# Editing a nanobody against a peptidylprolyl isomerase

The target is a peptidylprolyl isomerase from Cafeteria roenbergensis.

Target sequence: MREALQAAADGGARGARSEELASATEFDTGAAFSVNTTFKPKRCSGQLASPGHRVRIHYVGKFVHDSKVFASSFHTGSVPYRMVLGDPSELEAWNVGIEGMCPNERRSIVSPWNMAYGAKGNAKVGVPPKADVKFFIELVSVSERPAPGFSHLAKSRSEDL

Starting nanobody, numbered sequentially along the chain: QVQLQESGGGLVQAGGSLRLSCAVSGSIFSIYSTDWYRQAPGKQRELVASLTRNGKTNYADSVKGRFTITRDNAKNTVYLQMNSLKPEDTAVYYCHASVPIGPLGDDDYHYWGQGTQVTVSS

Predicted complex (target, then binder):
């Protein structure tokens, strides 16, 4: 669904999901990296989010200091974002915080800037330098097999022992 | 989604002026840039002017000094002020928005309006 500001503007059928995702209650852990499950289905069916596998997620990103939304998958037609888990080109906070999620599980991720956008930030997506951020994540699906070219990231690397 | 609606086109004599408007609605905060393109008959669509969310502008060489892109945040509207119009400026003008995909913005979605005709007579 759309982020809180956009949800107010749109009023559409999907606005409630963005607000629901972003409104999950959690303990304040400060600037340290933390991951909290905010919803987990009673039965976990299907592949867990594992390194090397393609995941589809919904997300809402907020700045820690003022809770202002800077990013949301609900603003682009509610199309889940697709990424390969563990790919070093993705956010470190996401690679760490999404691992082990069950399909339909929701988590909040509090990330210091050095695990997110770093000292430079990202001007294109509107993140200033050294911004501590918070993400609300919903796992939509996980690929049954590792993505082409990413088999080396799969848990079987650690299982080679 | 982002919706874009152009207006303000029409027929004008050479040397005249027009102001095009692009009304922007939907997921507005997601937009990185709002831009004007144009396409003359038999030619490829070309960038005319670009405006980023941080206010940076860029213009095609053929329109520098004559065209100005601006934004009114209160109205969610982007304007193209076109002065000293020439017959070669005759085209359909399109509003375009670029929206970063994902948290890093390595790729973009592109949204287009339906276009507005500008005809400059000699």
């Amino acid at each position: 669904m759309r982020e809180a500001l956009q949800a107010a503007a749109d009023g559409g059928a999907r606005g409630a999901r963005s607000e629901e995702l972003a409104s999950a209650t959690e303990f304040d852990t400060g600037a340290a990296f933390s991951v909290n499950t905010t919803f987990k289905p009673k039965r976990c069916s299907g592949q867990l989010a594992s390194p090397g596998h393609r995941v589809r997620i919904h997300y809402v990103g907020k700045f820690v200091h003022d809770s202002k939304v800077f990013a949301s998958s609900f603003h682009t037609g509610s199309v889940p974002y697709r990424m390969v888990l563990g790919d070093p080109s993705e956010l470190e906070a996401w690679n760490v915080g999404i691992e082990g999620m069950c399909p339909n599980e929701r988590r909040s991720i509090v990330s210091p800037w050095n695990m997110a956008y770093g000292a430079k930030g990202n001007a294109k997506v509107g993140v200033p330098p050294k911004a501590d951020v918070k993400f609300f994540i919903e796992l939509v699906s996980v690929s049954e097999r590792p993505a082409p070219g990413f088999s080396h990231l799969a848990k079987s690397r650690s299982e080679d022992l | 989604q982002v919706q874009l609606q152009e207006s303000g086109g029409g027929l004008v004599q050479a040397g005249g002026s027009l102001r095009l408007s692009c009304a922007v609605s939907g997921s507005i905060f997601s937009i990185y840039s709002t831009d004007w393109y144009r396409q003359a008959p038999g030619k490829q669509r070309e960038l005319v002017a670009s405006l980023t969310r941080n206010g940076k502008t860029n213009y095609a060489d053929s329109v520098k000094g004559r065209f100005t892109i601006t934004r009114d945040n209160a109205k969610n509207t982007v304007y193209l002020q076109m002065n000293s119009l020439k017959p070669e400026d005759t085209a359909v003008y399109y509003c375009h928005a670029s929206v970063p995909i994902g948290p890093l913005g390595d790729d973009d979605y592109h949204y287009w309006g339906q276009g507005t005709q500008v005809t400059v007579s000699s």

All structures and changes in binding here are predictions, not measurements.

## G102F and G105M

In the binder's CDR3, G102 grazes target Y59, Y81 and V125, and the G105 backbone hydrogen-bonds to target K124. With G102F and G105M, predicted affinity falls sharply. No reliable pose emerges; the loop may lack room for one or both side chains. The starting design remains the incumbent.

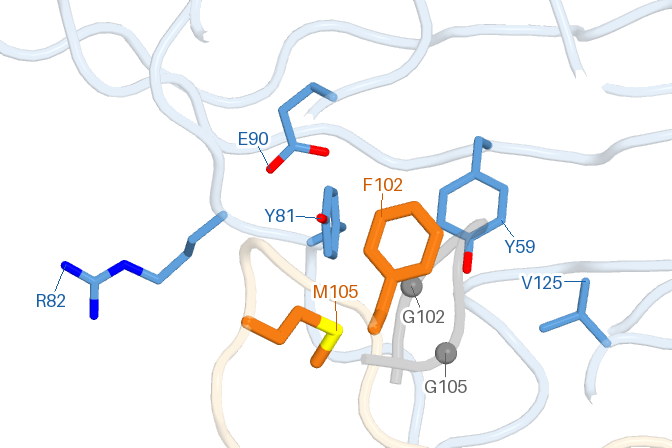
G102F and G105M overlaid on the earlier pose near target Y59, Y81 and V125, with old residues gray, new ones orange and the target's blue. The close-ups each come from a single predicted structure, whose polar contacts are dashed; some don't hold up in repeat predictions, and the text doesn't count them.

## S30N

S30, in CDR1, has no lasting target contact. Computed affinity following S30N turns out about the same. N30 hydrogen-bonds to the backbone of target S72 and rests against H75, perhaps only repaying the cost of shedding water. The edit is dropped.

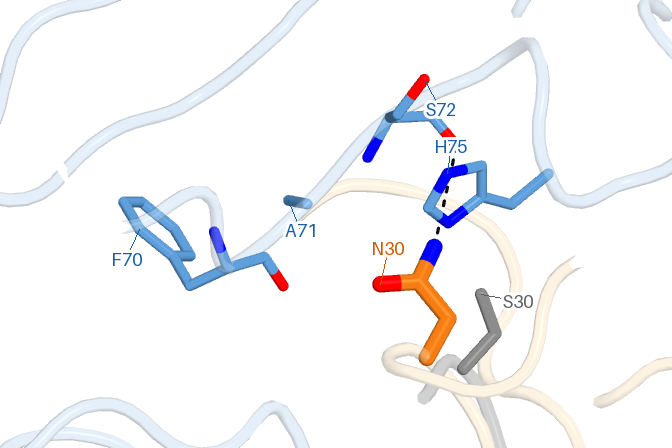
S30N beside target S72 and H75.

## R53Y and Y109R

R53, in CDR2, hydrogen-bonds to the target's K124 backbone and touches V125; Y109, in CDR3, lies against target T76. Once R53Y and Y109R are made, the binder is expected to grip about as tightly as the incumbent. The pose shifts, with Y53 against target A123 and K124, and R109 bonding to the T76 backbone. Gains may balance losses, and neither edit is kept.

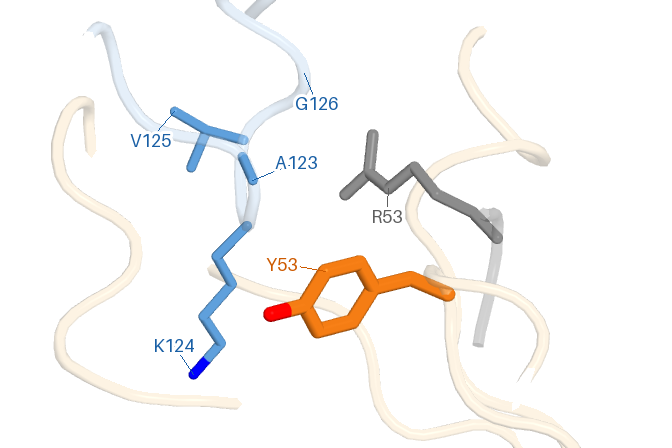
R53Y beside target A123, K124 and V125.

## D106R

D106, in CDR3, has no steady partner on the target. Carrying D106R, the binder improves in predicted binding and becomes the incumbent. R106 lies against target S89, hydrogen-bonds to its side chain and backbone, and forms a salt bridge with E90. Binder Y32 and V99 also gain contact with target H75. Replacing a negative charge with a positive one near E90 probably drives the gain.

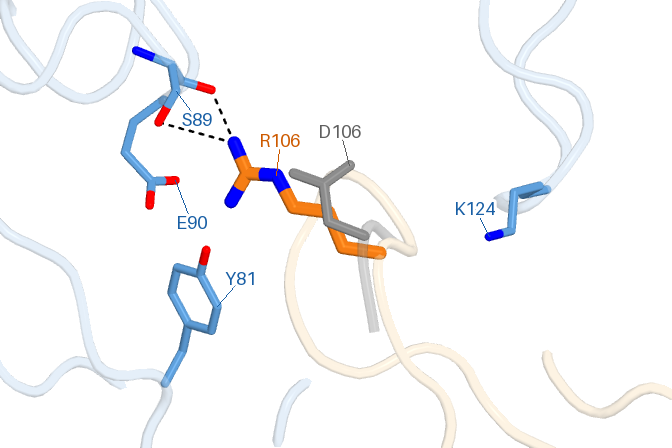
D106R beside target S89 and E90.

## L104P

L104, in CDR3, contacts target L91 and Y117, and its backbone hydrogen-bonds to N122. With L104P, modelled affinity drops steeply, and the incumbent stays. No dependable pose is found. Proline restricts the backbone and offers less reach for packing, which may disrupt the loop's fit.

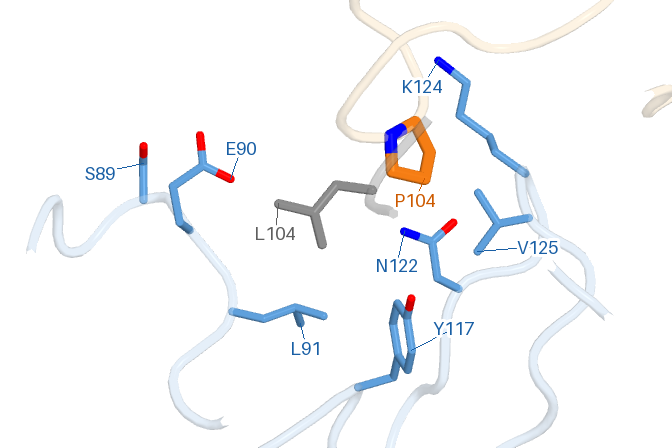
L104P overlaid on the earlier pose near target L91, Y117 and N122.

## I31F and G105I

I31, in CDR1, touches target V69, F70 and S72, while binder G105 bonds through its backbone to target K124. Predicted affinity following I31F and G105I is far lower, and both are discarded. The variant cannot be placed confidently. Bulk at 105 is again a suspect, but F31 could also crowd the interface.

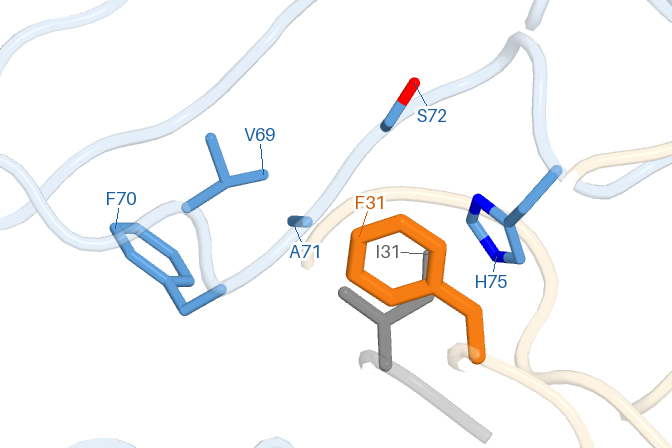
I31F beside target V69, F70 and S72.

## L104I and G105D

Binder L104 contacts target L91, Y117 and N122, and its neighbor G105 bonds to target K124. Once L104I and G105D are made, the predicted grip is looser than the incumbent's. I104 touches target E90 and L91, and D105 forms a salt bridge with K124, but both backbone hydrogen bonds and the Y117 contact disappear. The pose shifts, rearranging CDR1 contacts. The salt bridge apparently cannot cover these losses, and neither edit stays.

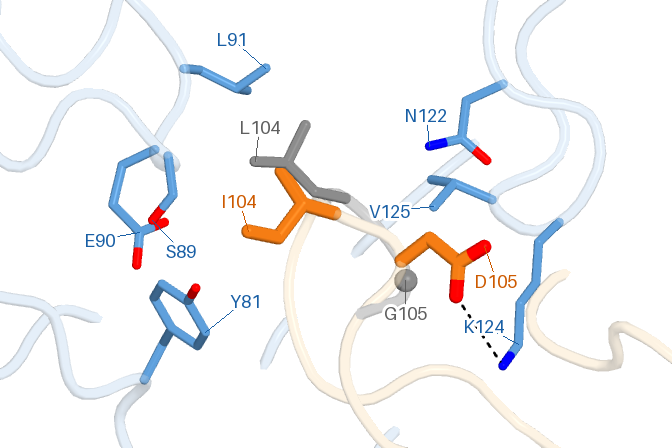
L104I and G105D beside target E90, L91, N122 and K124.

## G102E

In the incumbent, the G102 backbone hydrogen-bonds to target Y59. Carrying G102E, the binder is impaired in computed binding, so glycine stays. E102 leans on target Y81 and loses the Y59 bond, although binder P103 and R106 gain contacts. Glycine may permit a close approach that larger residues hinder.

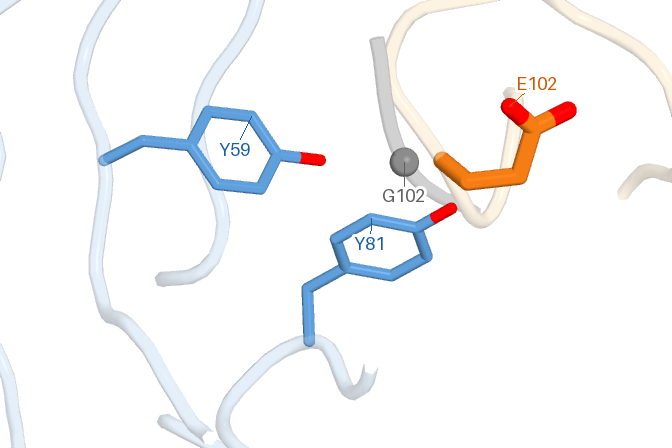
G102E beside target Y59 and Y81.

## F29T

F29, in CDR1, makes no persistent target contact in the incumbent. With F29T, predicted affinity rises, and this variant takes over. T29 hydrogen-bonds to the backbone of target V69, and the pose shifts. Binder S30 now engages target H75, binder Y32 moves from H75 to target K124, and binder I31 leaves target V69 and F70. A small polar residue seems to let CDR1 settle more favorably.

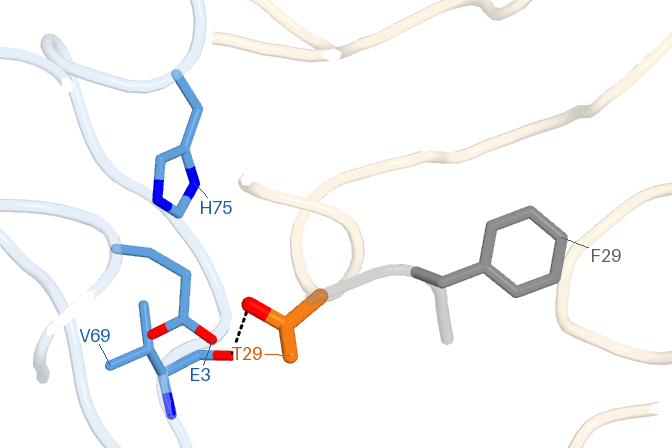
F29T near target V69 and H75, with the old binder overlaid on the new pose.

## N54D and L104Y

N54, in CDR2, has no steady target contact; binder L104 touches target Y117 and bonds through its backbone to N122. Modelled affinity following N54D and L104Y turns out higher, and both edits join the incumbent. D54 also lacks a partner, whereas Y104 spreads across target E90, L91 and Y117, without the N122 bond. The ring's broader packing is the likelier cause, though neither edit is tested alone.

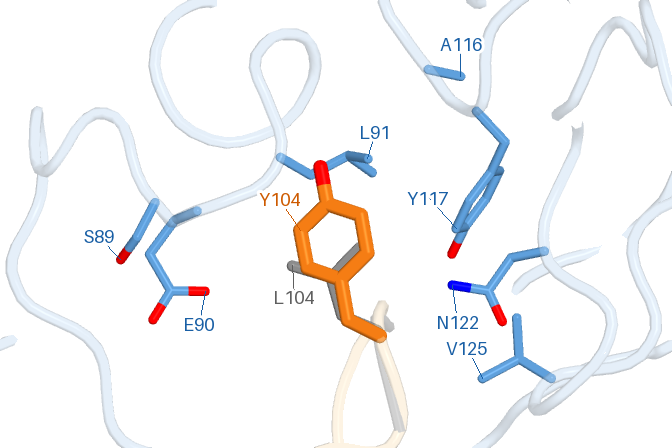
L104Y beside target E90, L91 and Y117.

## D108L

D108, in CDR3, forms a salt bridge with target K124. Once D108L is made, the binder is expected to hold about as tightly as the incumbent. L108 rests against K124, while binder P100 loses its contact there. Packing along the lysine's hydrocarbon stem may substitute for the charge pair. The edit is not retained.

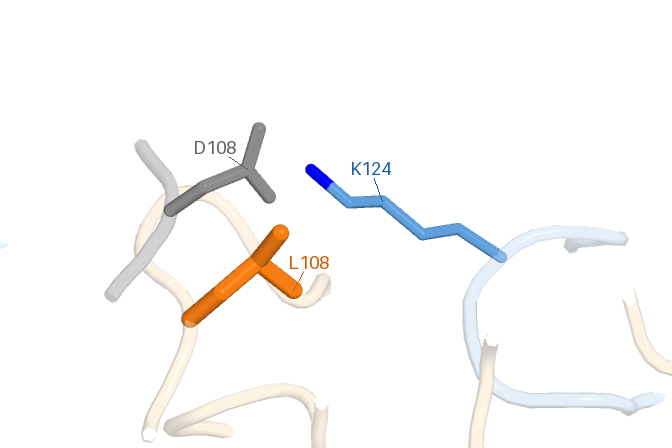
D108L beside target K124.

## Y32W

Y32, in CDR1, lies against target K124. Carrying Y32W, the binder is essentially unchanged in predicted binding. W32 reaches target A123 as well, but that extra surface seems worth little, and tyrosine stays.

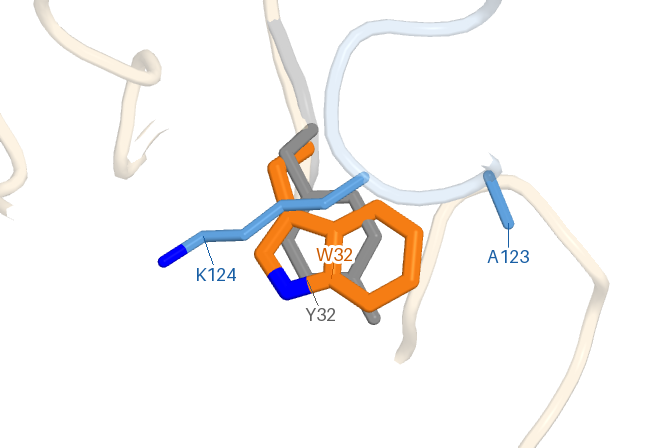
Y32W beside target A123 and K124.

## I101S

I101, in CDR3, sits against target T76 and Y81. With I101S, computed affinity falls sharply, and the edit is rejected. S101 keeps the T76 contact but misses Y81, suggesting that nonpolar packing against this ring matters greatly.

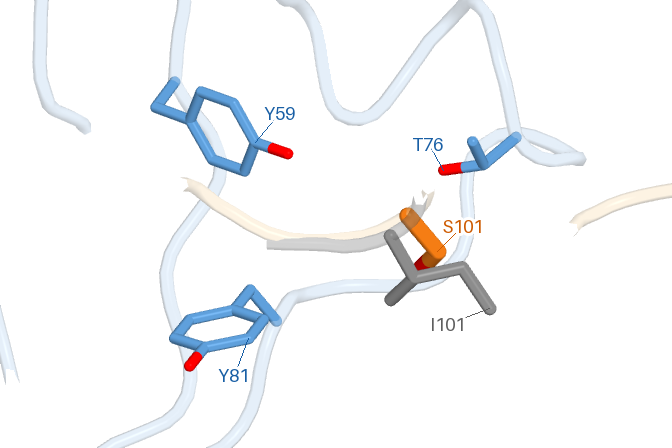
I101S beside target T76 and Y81.

## V99I and Y109W

In CDR3, V99 touches target T76, and Y109 covers target T76 and G77. Predicted affinity following V99I and Y109W is much lower, so the incumbent stands. I99 adds contact with target H75, while W109 touches T76 and bonds to its backbone but leaves G77. Further along, binder Y104 gains hydrogen bonds but loses target Y117, and binder P103 and R106 each lose a contact. Added bulk at either site may displace the loop.

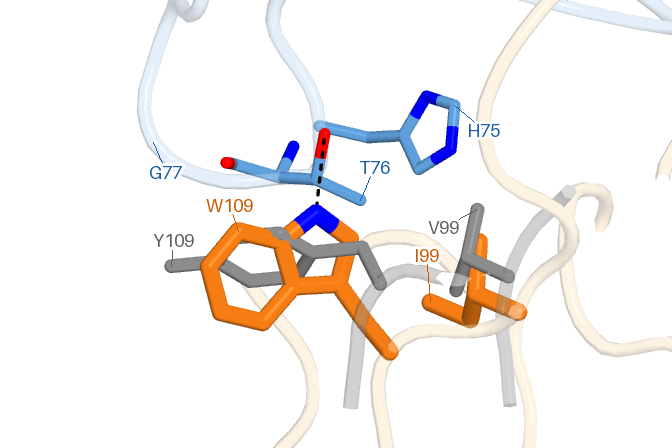
V99I and Y109W beside target H75, T76 and G77.

## R53W and P100S

Binder R53 bonds to the target's K124 backbone and touches G126; P100, in CDR3, rests on target K124 and V125. Once R53W and P100S are made, the modelled grip is far looser, and both are discarded. No trustworthy pose results. Position 53 accepted an aromatic residue earlier, so losing proline's rigidity is a plausible cause, but tryptophan's size could also matter.

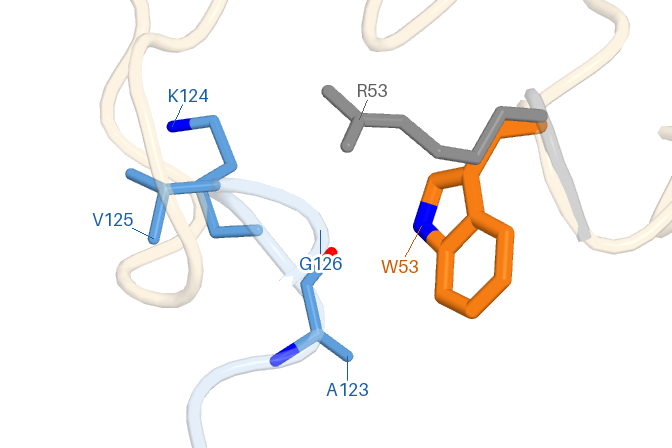
R53W overlaid on the earlier pose near target K124, V125 and G126.

## Y109I

Binder Y109 lies over target T76 and G77. Carrying Y109I, the binder is greatly impaired in predicted binding, and tyrosine stays. I109 touches only T76, and binder S27, T29 and V99 lose interactions too. A short, branched side chain may fit this surface poorly. Aromaticity alone is an unlikely explanation: in paired edits, the arginine variant held level and the tryptophan variant did not.

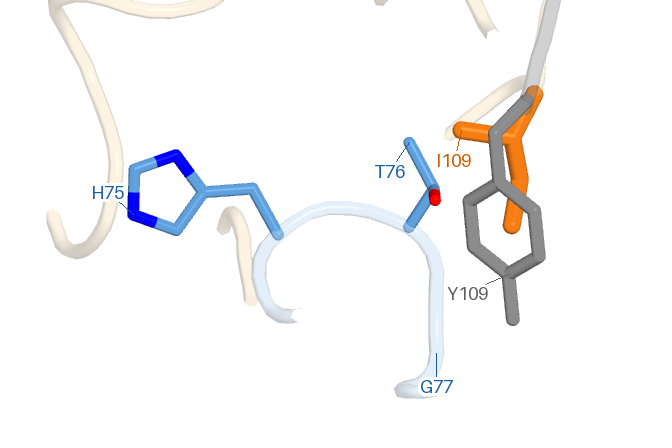
Y109I beside target T76 and G77.

## S30A and R106Q

Binder S30 touches and hydrogen-bonds to target H75, while binder R106 bonds to the target's S89 backbone and pairs with E90. With S30A and R106Q, computed affinity falls, and neither is kept. A30 retains only packing, Q106 has no steady partner, and binder T29 loses its bond to target V69. The lost polar interactions probably explain the decline, though each edit's share is unknown.

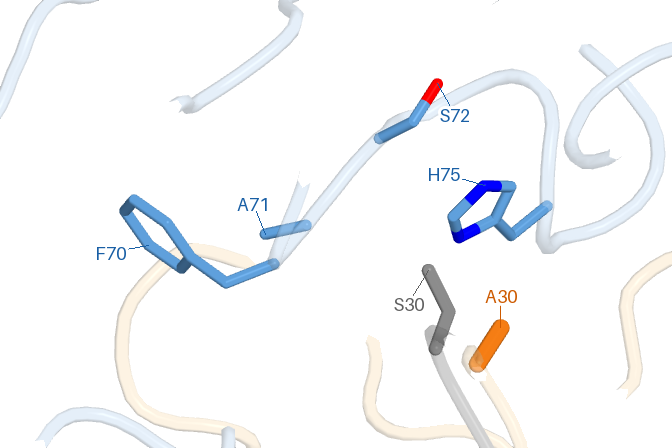
S30A beside target S72 and H75.

## What the target wants from a binder

The best design carries F29T, N54D, L104Y and D106R, and is predicted to bind far better than the starting nanobody, with a confidently modelled interface.

Final sequence: QVQLQESGGGLVQAGGSLRLSCAVSGSITSIYSTDWYRQAPGKQRELVASLTRDGKTNYADSVKGRFTITRDNAKNTVYLQMNSLKPEDTAVYYCHASVPIGPYGRDDYHYWGQGTQVTVSS

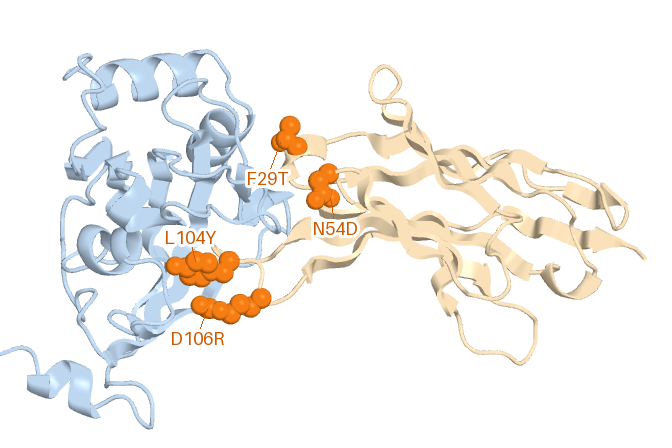
The final complex, with the target pale blue, the binder pale orange and the side chains changed by F29T, N54D, L104Y and D106R as orange spheres.

The predictions favor an interface carried mainly by CDR3. They prefer nonpolar isoleucine at 101 against target Y81, a positive residue at 106 near target E90, and probably an aromatic ring at 104 across target L91 and Y117. They also favor keeping the loop's glycines at 102 and 105 and its proline at 100, although only 102 is tested alone. Binder P103, never edited, nestles against target Y81, L91 and W94.

Around this core, the predictions favor small hydroxyl-bearing residues at binder 29 and possibly 30, facing target V69 and H75, and tyrosine at 109 over target T76 and G77. Binder positions 32 and 108 tolerate the replacements tried. The changes to avoid are proline at 104, serine at 101, isoleucine at 109, enlarging 99 and 109 together, and adding side chains to the CDR3 glycines.